# Substitutions in a nanobody designed against an ABM domain-containing protein

The starting design was a 125-residue nanobody (VHH) modelled against an ABM domain-containing protein.

Target sequence: MITEIAQIEVKPGSEKDFEAAVAKAESIFKRCKGWKSFELHRSIEKPSRYRLHIKWETLENHTVDFRESSNFQEWRALVGPHFASPPEVEHTNTVASF

Starting nanobody: QLQLQESGPGLVKPSETLSLTCTVSGGSISSYRIYWGWIRQPPGKGLEWIGHINDYLITDYNPSLENRVTISVDTSKNQFSLKLSSVTAADTAVYYCARAERYFGSSEKLYFDYRGQGTLVTVSS

In silico complex, binder last:
């Protein structure tokens, strides 16, 4: 299991609409192979900055299966209009947990 | 193996729209952290960045061209395209489609790591 971390800058003034769009995406992710969980975090210091924390069973579940699917196109249509700049994406392994 | 192939008319009349398509094979147009771009080289001059588009369809254009340029993606065909409106003889160049990868916290300048063979577009009446 890996964590996708995406940092998103939202257009100033679009924050509530972005959050509402993300709320509509549950059914999209439930159809995704290897999807495990989804969290949207809003930065306290920079209120237009968000982070997605999405857990996938494998890296390829995100980078291949999701990215090449109609699910990605639906997700992009919902949230893409709210982005001020391209998301910054990385993937992590959990190496400690308490 | 990733390949990029430009296609489109080699001759465009002044004031018309230059339209090119780049077909991507050996990789997905929807890949994360990947930017799909257009660059050109006018005769006897260096490479000029035209613009790029990412997997979320966010575009960035050369300010000197931005009011004439549209870059778009057709996900179903694994293609991206360039439209450059109101062309003049100054737009005669070899046009290349290209790929770049951008990492978190990277510099403002993109590095294109793949590029097509290029296609000459001549603007002439």
């Amino acid at each position: 299991m890996i964590t996708e971390i995406a940092q998103i800058e939202v257009k100033p003034g679009s924050e509530k609409d972005f959050e509402a769009a993300v709320a509509k995406a549950e059914s999209i992710f439930k159809r995704c192979k290897g999807w495990k969980s989804f969290e949207l975090h809003r930065s306290i210091e920079k209120p237009s900055r968000y982070r997605l924390h999405i857990k996938w069973e494998t890296l390829e579940n995100h980078t291949v299966d999701f990215r090449e699917s109609s699910n990605f196109q639906e997700w992009r249509a919902l949230v893409g209009p709210h982005f001020a700049s391209p998301p910054e994406v990385e993937h992590t392994n959990t190496v400690a947990s308490f | 193996q990733l390949q990029l192939q430009e296609s489109g008319p080699g001759l465009v009349k002044p004031s018309e729209t230059l339209s090119l398509t780049c077909t991507v094979s050996g990789g997905s147009i929807s890949s994360y952290r990947i930017y799909w771009g257009w660059i050109r080289q006018p005769p006897g001059k260096g490479l000029e960045w035209i613009g790029h588009i990412n997997d979320y369809l966010i575009t960035d254009y050369n300010p000197s061209l931005e009011n004439r340029v549209t870059i778009s993606v057709d996900t179903s065909k694994n293609q991206f395209s360039l439209k450059l409106s109101s062309v003049t003889a100054a737009d005669t160049a070899v046009y290349y489609c290209a790929r770049a990868e951008r990492y978190f916290g990277s510099s403002e300048k993109l590095y294109f790591d793949y590029r097509g063979q290029g296609t000459l577009v001549t603007v002439s009446s």

Numbering was sequential along each chain and followed no antibody scheme. In the binder's CDR2, Tyr56 lay among target Phe72, Trp75, Arg76, Phe83 and Pro87, Asp55 formed a salt bridge with target Arg67, and Ile58 rested on the target loop around Pro86. In CDR1, Ser30 touched target Phe72, while Tyr32 spanned a target helix and strand. Phe104 of CDR3 met that strand at Glu88. All structures and effects were computed, not measured experimentally.

## I58L/R102K

I58L/R102K, placed in the starting design, seemed inconsequential for predicted binding and was not kept. Leucine, which branches farther from the backbone than isoleucine, still touched target Ser85 and Pro86 but lost Phe83. In CDR3, Arg102 had only grazed target Glu88, and lysine found no lasting partner.

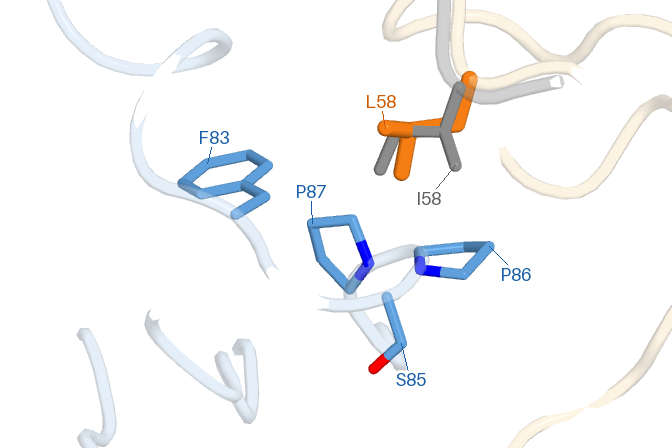
I58L beside target Phe83, Ser85, Pro86 and Pro87, with the old side chain in gray, the new one in orange and target residues in blue. The close-ups each come from a single predicted structure, whose polar contacts are dashed; some don't hold up in repeat predictions, and the text doesn't count them.

## Y56F/I58V

The Y56F/I58V mutant was predicted to be a far weaker binder than the starting design, and it could not be placed reliably. Phenylalanine lacks the hydroxyl of binder Tyr56, which had hydrogen-bonded to target Trp75, and valine offers the target loop less surface than Ile58. Either loss could have contributed.

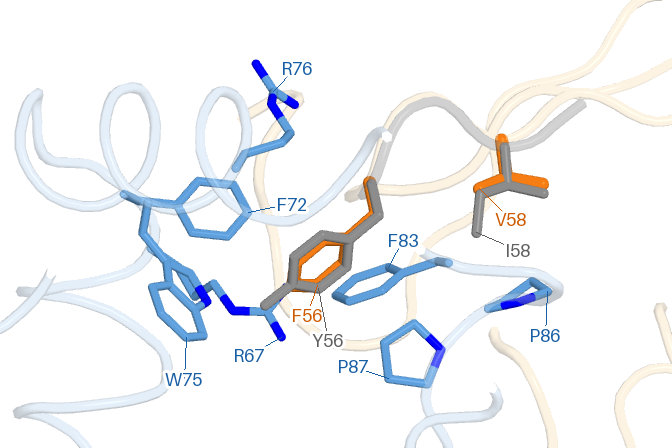
Y56F/I58V with target residues including Phe72, Trp75, Arg76, Phe83 and Pro86.

## I58L/Y103R

Carrying I58L/Y103R, the binder was essentially unchanged in predicted binding, and the starting design remained the current lead. Leu58 again lost target Phe83, and binder Asn54 no longer touched target Pro86. Neither tyrosine nor arginine at CDR3 position 103 engaged the target steadily, which may explain why the added charge was tolerated.

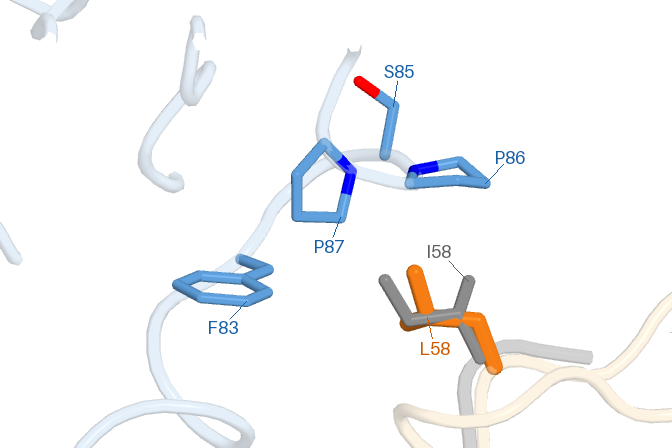
I58L with target Phe83, Ser85, Pro86 and Pro87.

## Y32K/Y56R

Introduced into the current lead, Y32K/Y56R produced a large loss in predicted binding and left the binder's position uncertain. Binder Tyr32 had lain against target Thr63, Arg67, Val89 and His91, and Tyr56 within the target's aromatic cluster. Flexible cations probably replaced these rings poorly, especially near target Arg67 and Arg76.

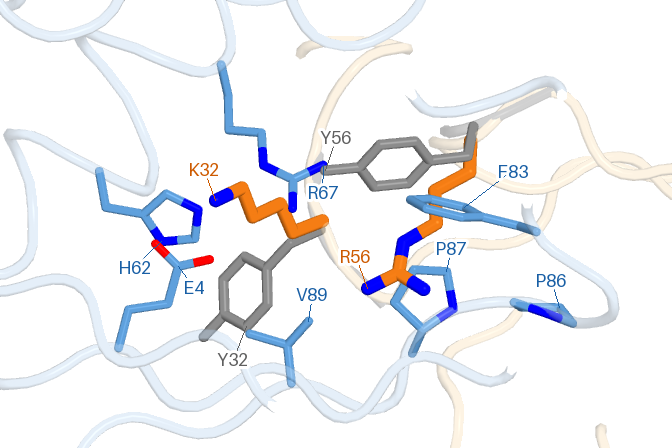
Y32K/Y56R superimposed on the earlier design's pose, with target residues including Arg67, Phe83, Pro87 and Val89.

## R33Y/R102K

In the current lead, R33Y/R102K appeared unfavorable to predicted binding. Binder Arg33, in CDR1, had only brushed target Val89, as Arg102 had target Glu88. These marginal contacts did not explain the loss, and the mutant gave no dependable model of the complex.

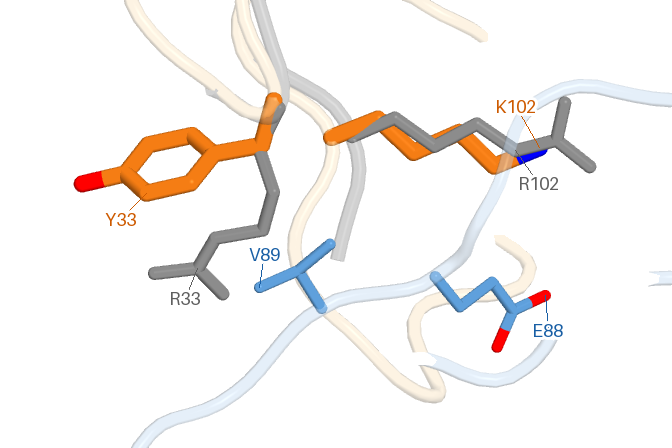
R33Y/R102K with target Glu88 and Val89.

## N54D/F104Y

As a variant of the current lead, N54D/F104Y was computed to be about as effective a binder and was not retained. In CDR2, Asp54 touched target Pro86 as the similarly sized asparagine had. Tyr104 largely lost contact with target Glu88, while binder Arg102 gained a hydrogen bond to the backbone of target Pro87, possibly in compensation.

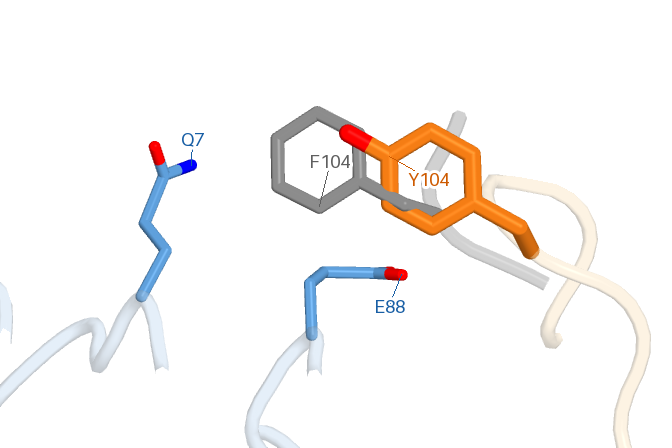
F104Y with target Gln7 and Glu88.

## S30N

With S30N, the binder was improved in predicted binding, and this mutant became the current lead. Asn30 preserved serine's contact with target Phe72 and added a backbone hydrogen bond with target Arg67 and a hydrogen bond to target Arg76. The longer amide side chain probably helped CDR1 reach polar partners on this helical surface.

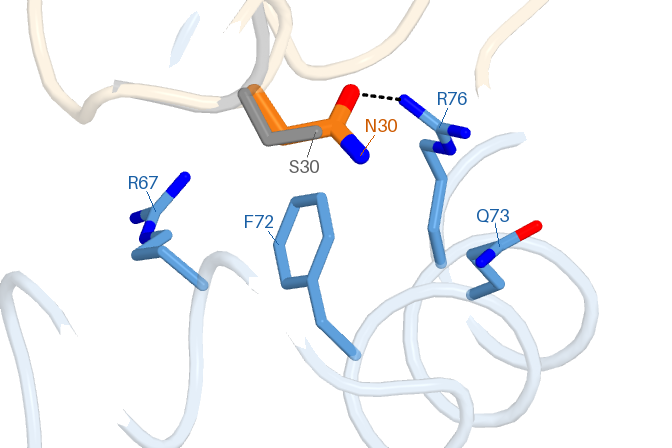
S30N with target Arg67, Phe72, Gln73 and Arg76.

## I58W

Added to the current lead, I58W produced no net change in predicted binding and was not carried forward. Tryptophan kept isoleucine's contacts with target Phe83, Ser85 and Pro86 and also reached Ala84. The loop apparently had room for a larger hydrophobic group without rewarding it.

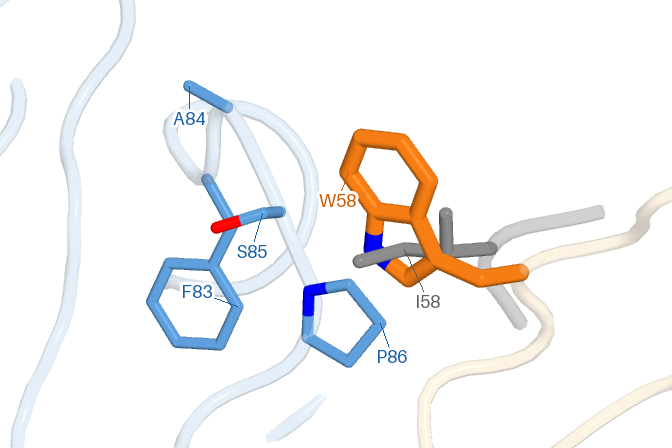
I58W with target Phe83, Ala84, Ser85 and Pro86.

## N30D/N54I

N30D/N54I seemed highly unfavorable to the current lead's predicted binding, and no reliable arrangement of the complex emerged. Aspartate put a charge in place of the neutral amide of binder Asn30, while isoleucine introduced a branched hydrophobic group where Asn54 had met target Pro86. Their effects could not be separated.

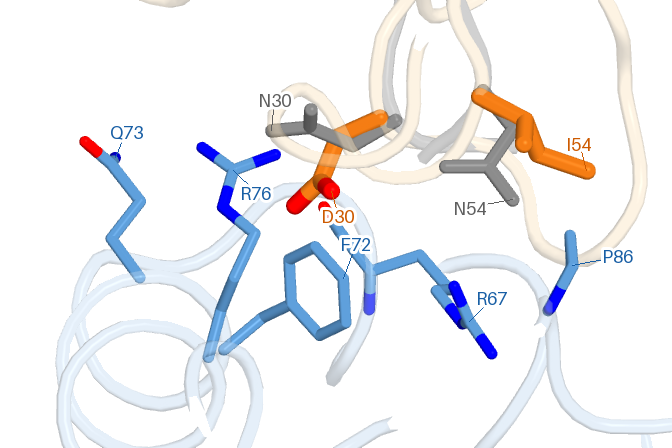
N30D/N54I overlaid on the earlier design's pose, with target Arg67, Phe72, Gln73, Arg76 and Pro86.

## N30D/G105Y

The N30D/G105Y mutant was modelled as a far weaker binder than the current lead. Asp30 stayed against target Phe72 and formed a salt bridge with Arg76, but lost the backbone hydrogen bond with target Arg67. In CDR3, the backbone hydrogen bond between Gly105 and target Glu88 disappeared, and tyrosine made no stable contact in its place. Binder Tyr35 also left target Pro86. Both Asp30 mutants thus fared badly, which cast suspicion on aspartate, although each carried a second substitution.

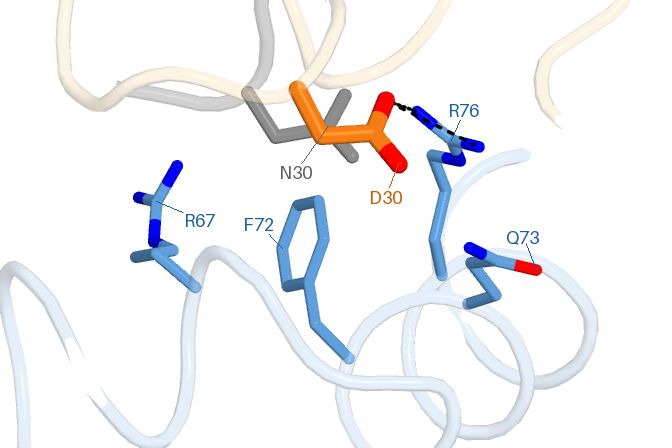
N30D with target Arg67, Phe72, Gln73 and Arg76.

## S28L

Carrying S28L, the binder was about level with the current lead in predicted binding, so serine stayed. Ser28 of CDR1 had only skimmed target Arg67 and Glu68, whereas leucine settled against Glu68. A nonpolar side chain presumably gained little from this charged neighbor.

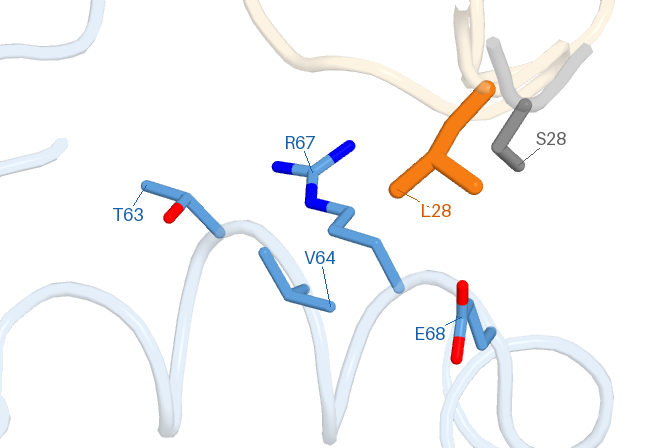
S28L with target Thr63, Val64, Arg67 and Glu68.

## N54S/R102K

Introduced into the current lead, N54S/R102K produced a gain in predicted binding, and both substitutions were kept alongside S30N. The smaller Ser54 still touched target Pro86, and neither arginine nor lysine at binder position 102 held a steady contact. Binder Asn30 lost its backbone hydrogen bond with target Arg67, and Tyr32 its contact with target Val89, so the contacts did not account for the gain. Earlier mutants containing R102K had brought no improvement, which hinted at a role for serine without isolating it.

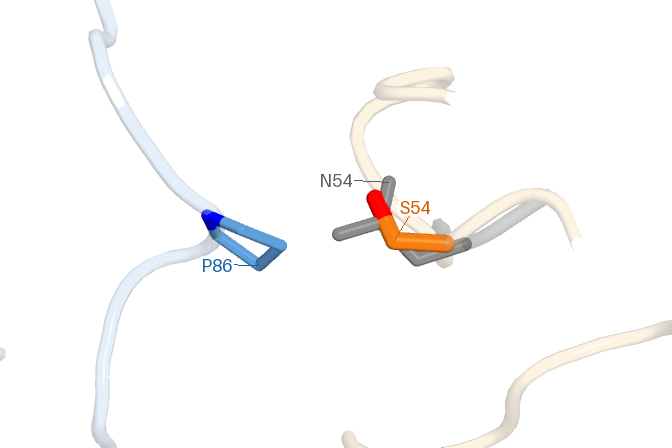
N54S with target Pro86.

## F104R

Placed in the current lead, F104R appeared to matter little for predicted binding and was not adopted. Binder Phe104 had by then lain along target Glu88, Val89 and Glu90. Arginine formed no persistent contact despite the two glutamates, while binder Tyr32 regained target Val89. The ring's packing was apparently either dispensable or compensated.

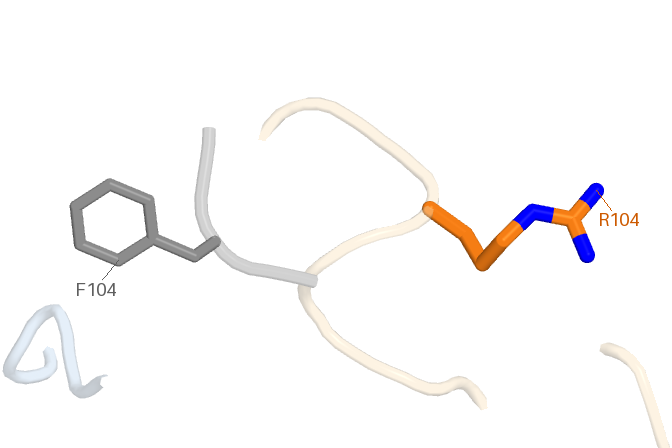
F104R with the old binder superimposed on the new pose and no target residue near enough to be drawn.

## Y103L/K109P

As a variant of the current lead, Y103L/K109P was predicted to be a stronger binder, and it became the new lead. Neither CDR3 position contacted the target steadily before or after substitution. Elsewhere, binder Asn30 recovered its backbone hydrogen bond with target Arg67, and Tyr32 its packing against target Val89. Proline restricts the backbone, so an indirect effect through loop shape was plausible, but neither substitution was examined alone.

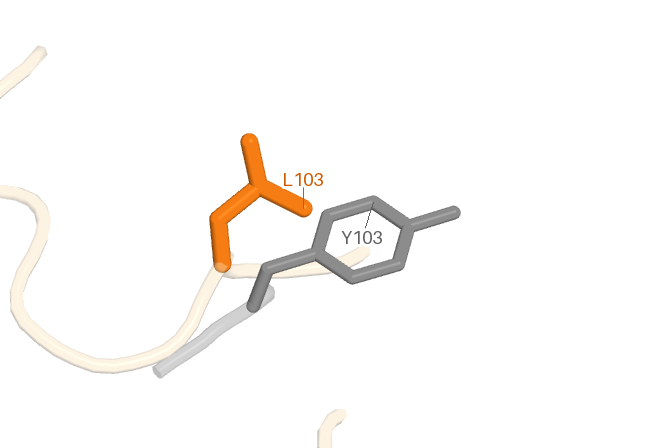
Y103L, with no target residue close enough to be shown.

## E108G

With E108G, the binder was essentially unchanged in predicted binding relative to the current lead, and glutamate was retained. This CDR3 position had no consistent target partner in either form. Binder Ser28 gained contact with target Glu68 while Ile58 lost target Phe83, shifts that may have offset each other.

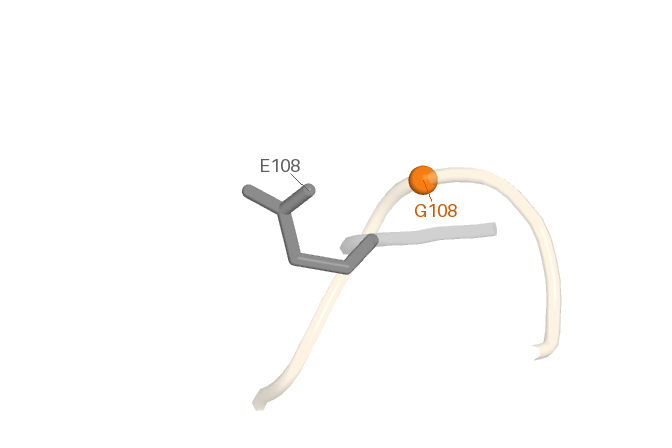
E108G, with no target residue within drawing range.

## Y56L/F104R

In the current lead, Y56L/F104R produced a large loss in predicted binding, with no trustworthy placement of the binder. Leucine could supply neither the ring that Tyr56 had set among the target's aromatic residues nor a side-chain hydrogen bond to target Trp75. F104R removed the ring lying on the target strand, but it had been neutral alone in an earlier lead, making Y56L the likelier cause.

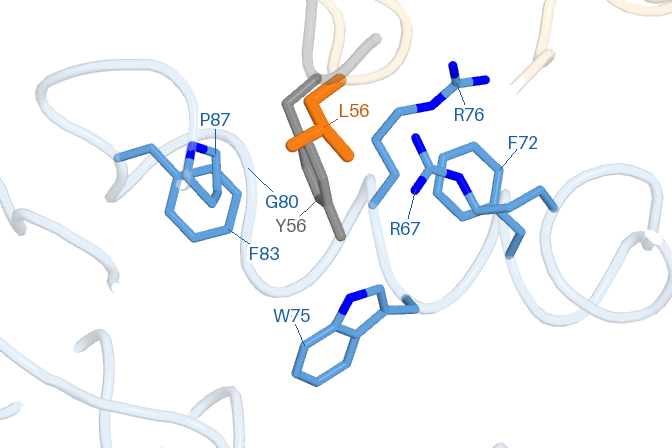
Y56L with target residues including Phe72, Trp75, Arg76, Phe83 and Pro87.

## S30N/N54S/R102K/Y103L/K109P

The best design overall carried S30N/N54S/R102K/Y103L/K109P. It was predicted to bind far better than the starting design, and its interface was modelled with confidence.

Final nanobody: QLQLQESGPGLVKPSETLSLTCTVSGGSINSYRIYWGWIRQPPGKGLEWIGHISDYLITDYNPSLENRVTISVDTSKNQFSLKLSSVTAADTAVYYCARAEKLFGSSEPLYFDYRGQGTLVTVSS

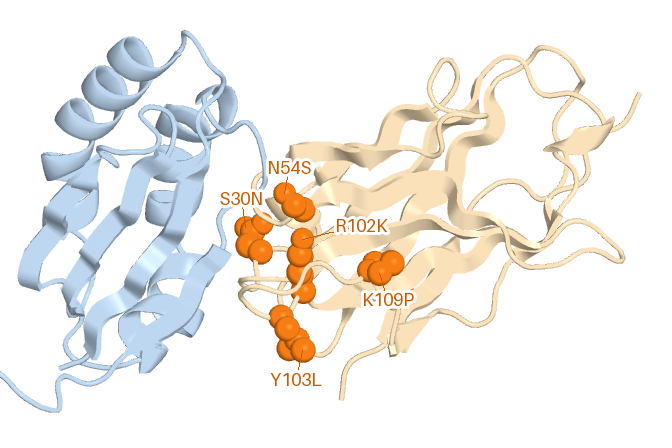
The whole final complex, with the target in pale blue, the binder in pale orange and side chains that differ from the start as orange spheres.

## What the predictions favored

The predictions favored tyrosine at binder position 56, with its ring among target Phe72, Trp75, Arg76, Phe83 and Pro87 and a hydrogen bond to Trp75. At binder position 30 they favored the neutral amide of asparagine, which engaged target Arg67 and Arg76 and was the only gain traced to a single substitution. Binder Tyr32 bridged the target's helix and strand, and Gly105 made a backbone hydrogen bond with target Glu88. Binder Asp55, Leu57 and framework Thr75 also met the target arginines, and Tyr35 met target Pro86, although these four were never varied.

Against the target loop, hydrophobic isoleucine, leucine or tryptophan was acceptable at binder position 58, and a small serine at 54 was favored together with Lys102. The binder's Leu103/Pro109 pair helped without steady target contact, so positions outside the interface also counted.

The predictions argued against replacing binder Tyr56 with phenylalanine, leucine or arginine, and against aspartate at position 30 even when it formed a salt bridge. That evidence came from double mutants, so the accompanying I58V, Y32K, N54I and G105Y also remained suspect, as did R33Y from its own pair. Extra bulk at binder positions 28 and 58, or a positive charge at 104, brought no predicted benefit.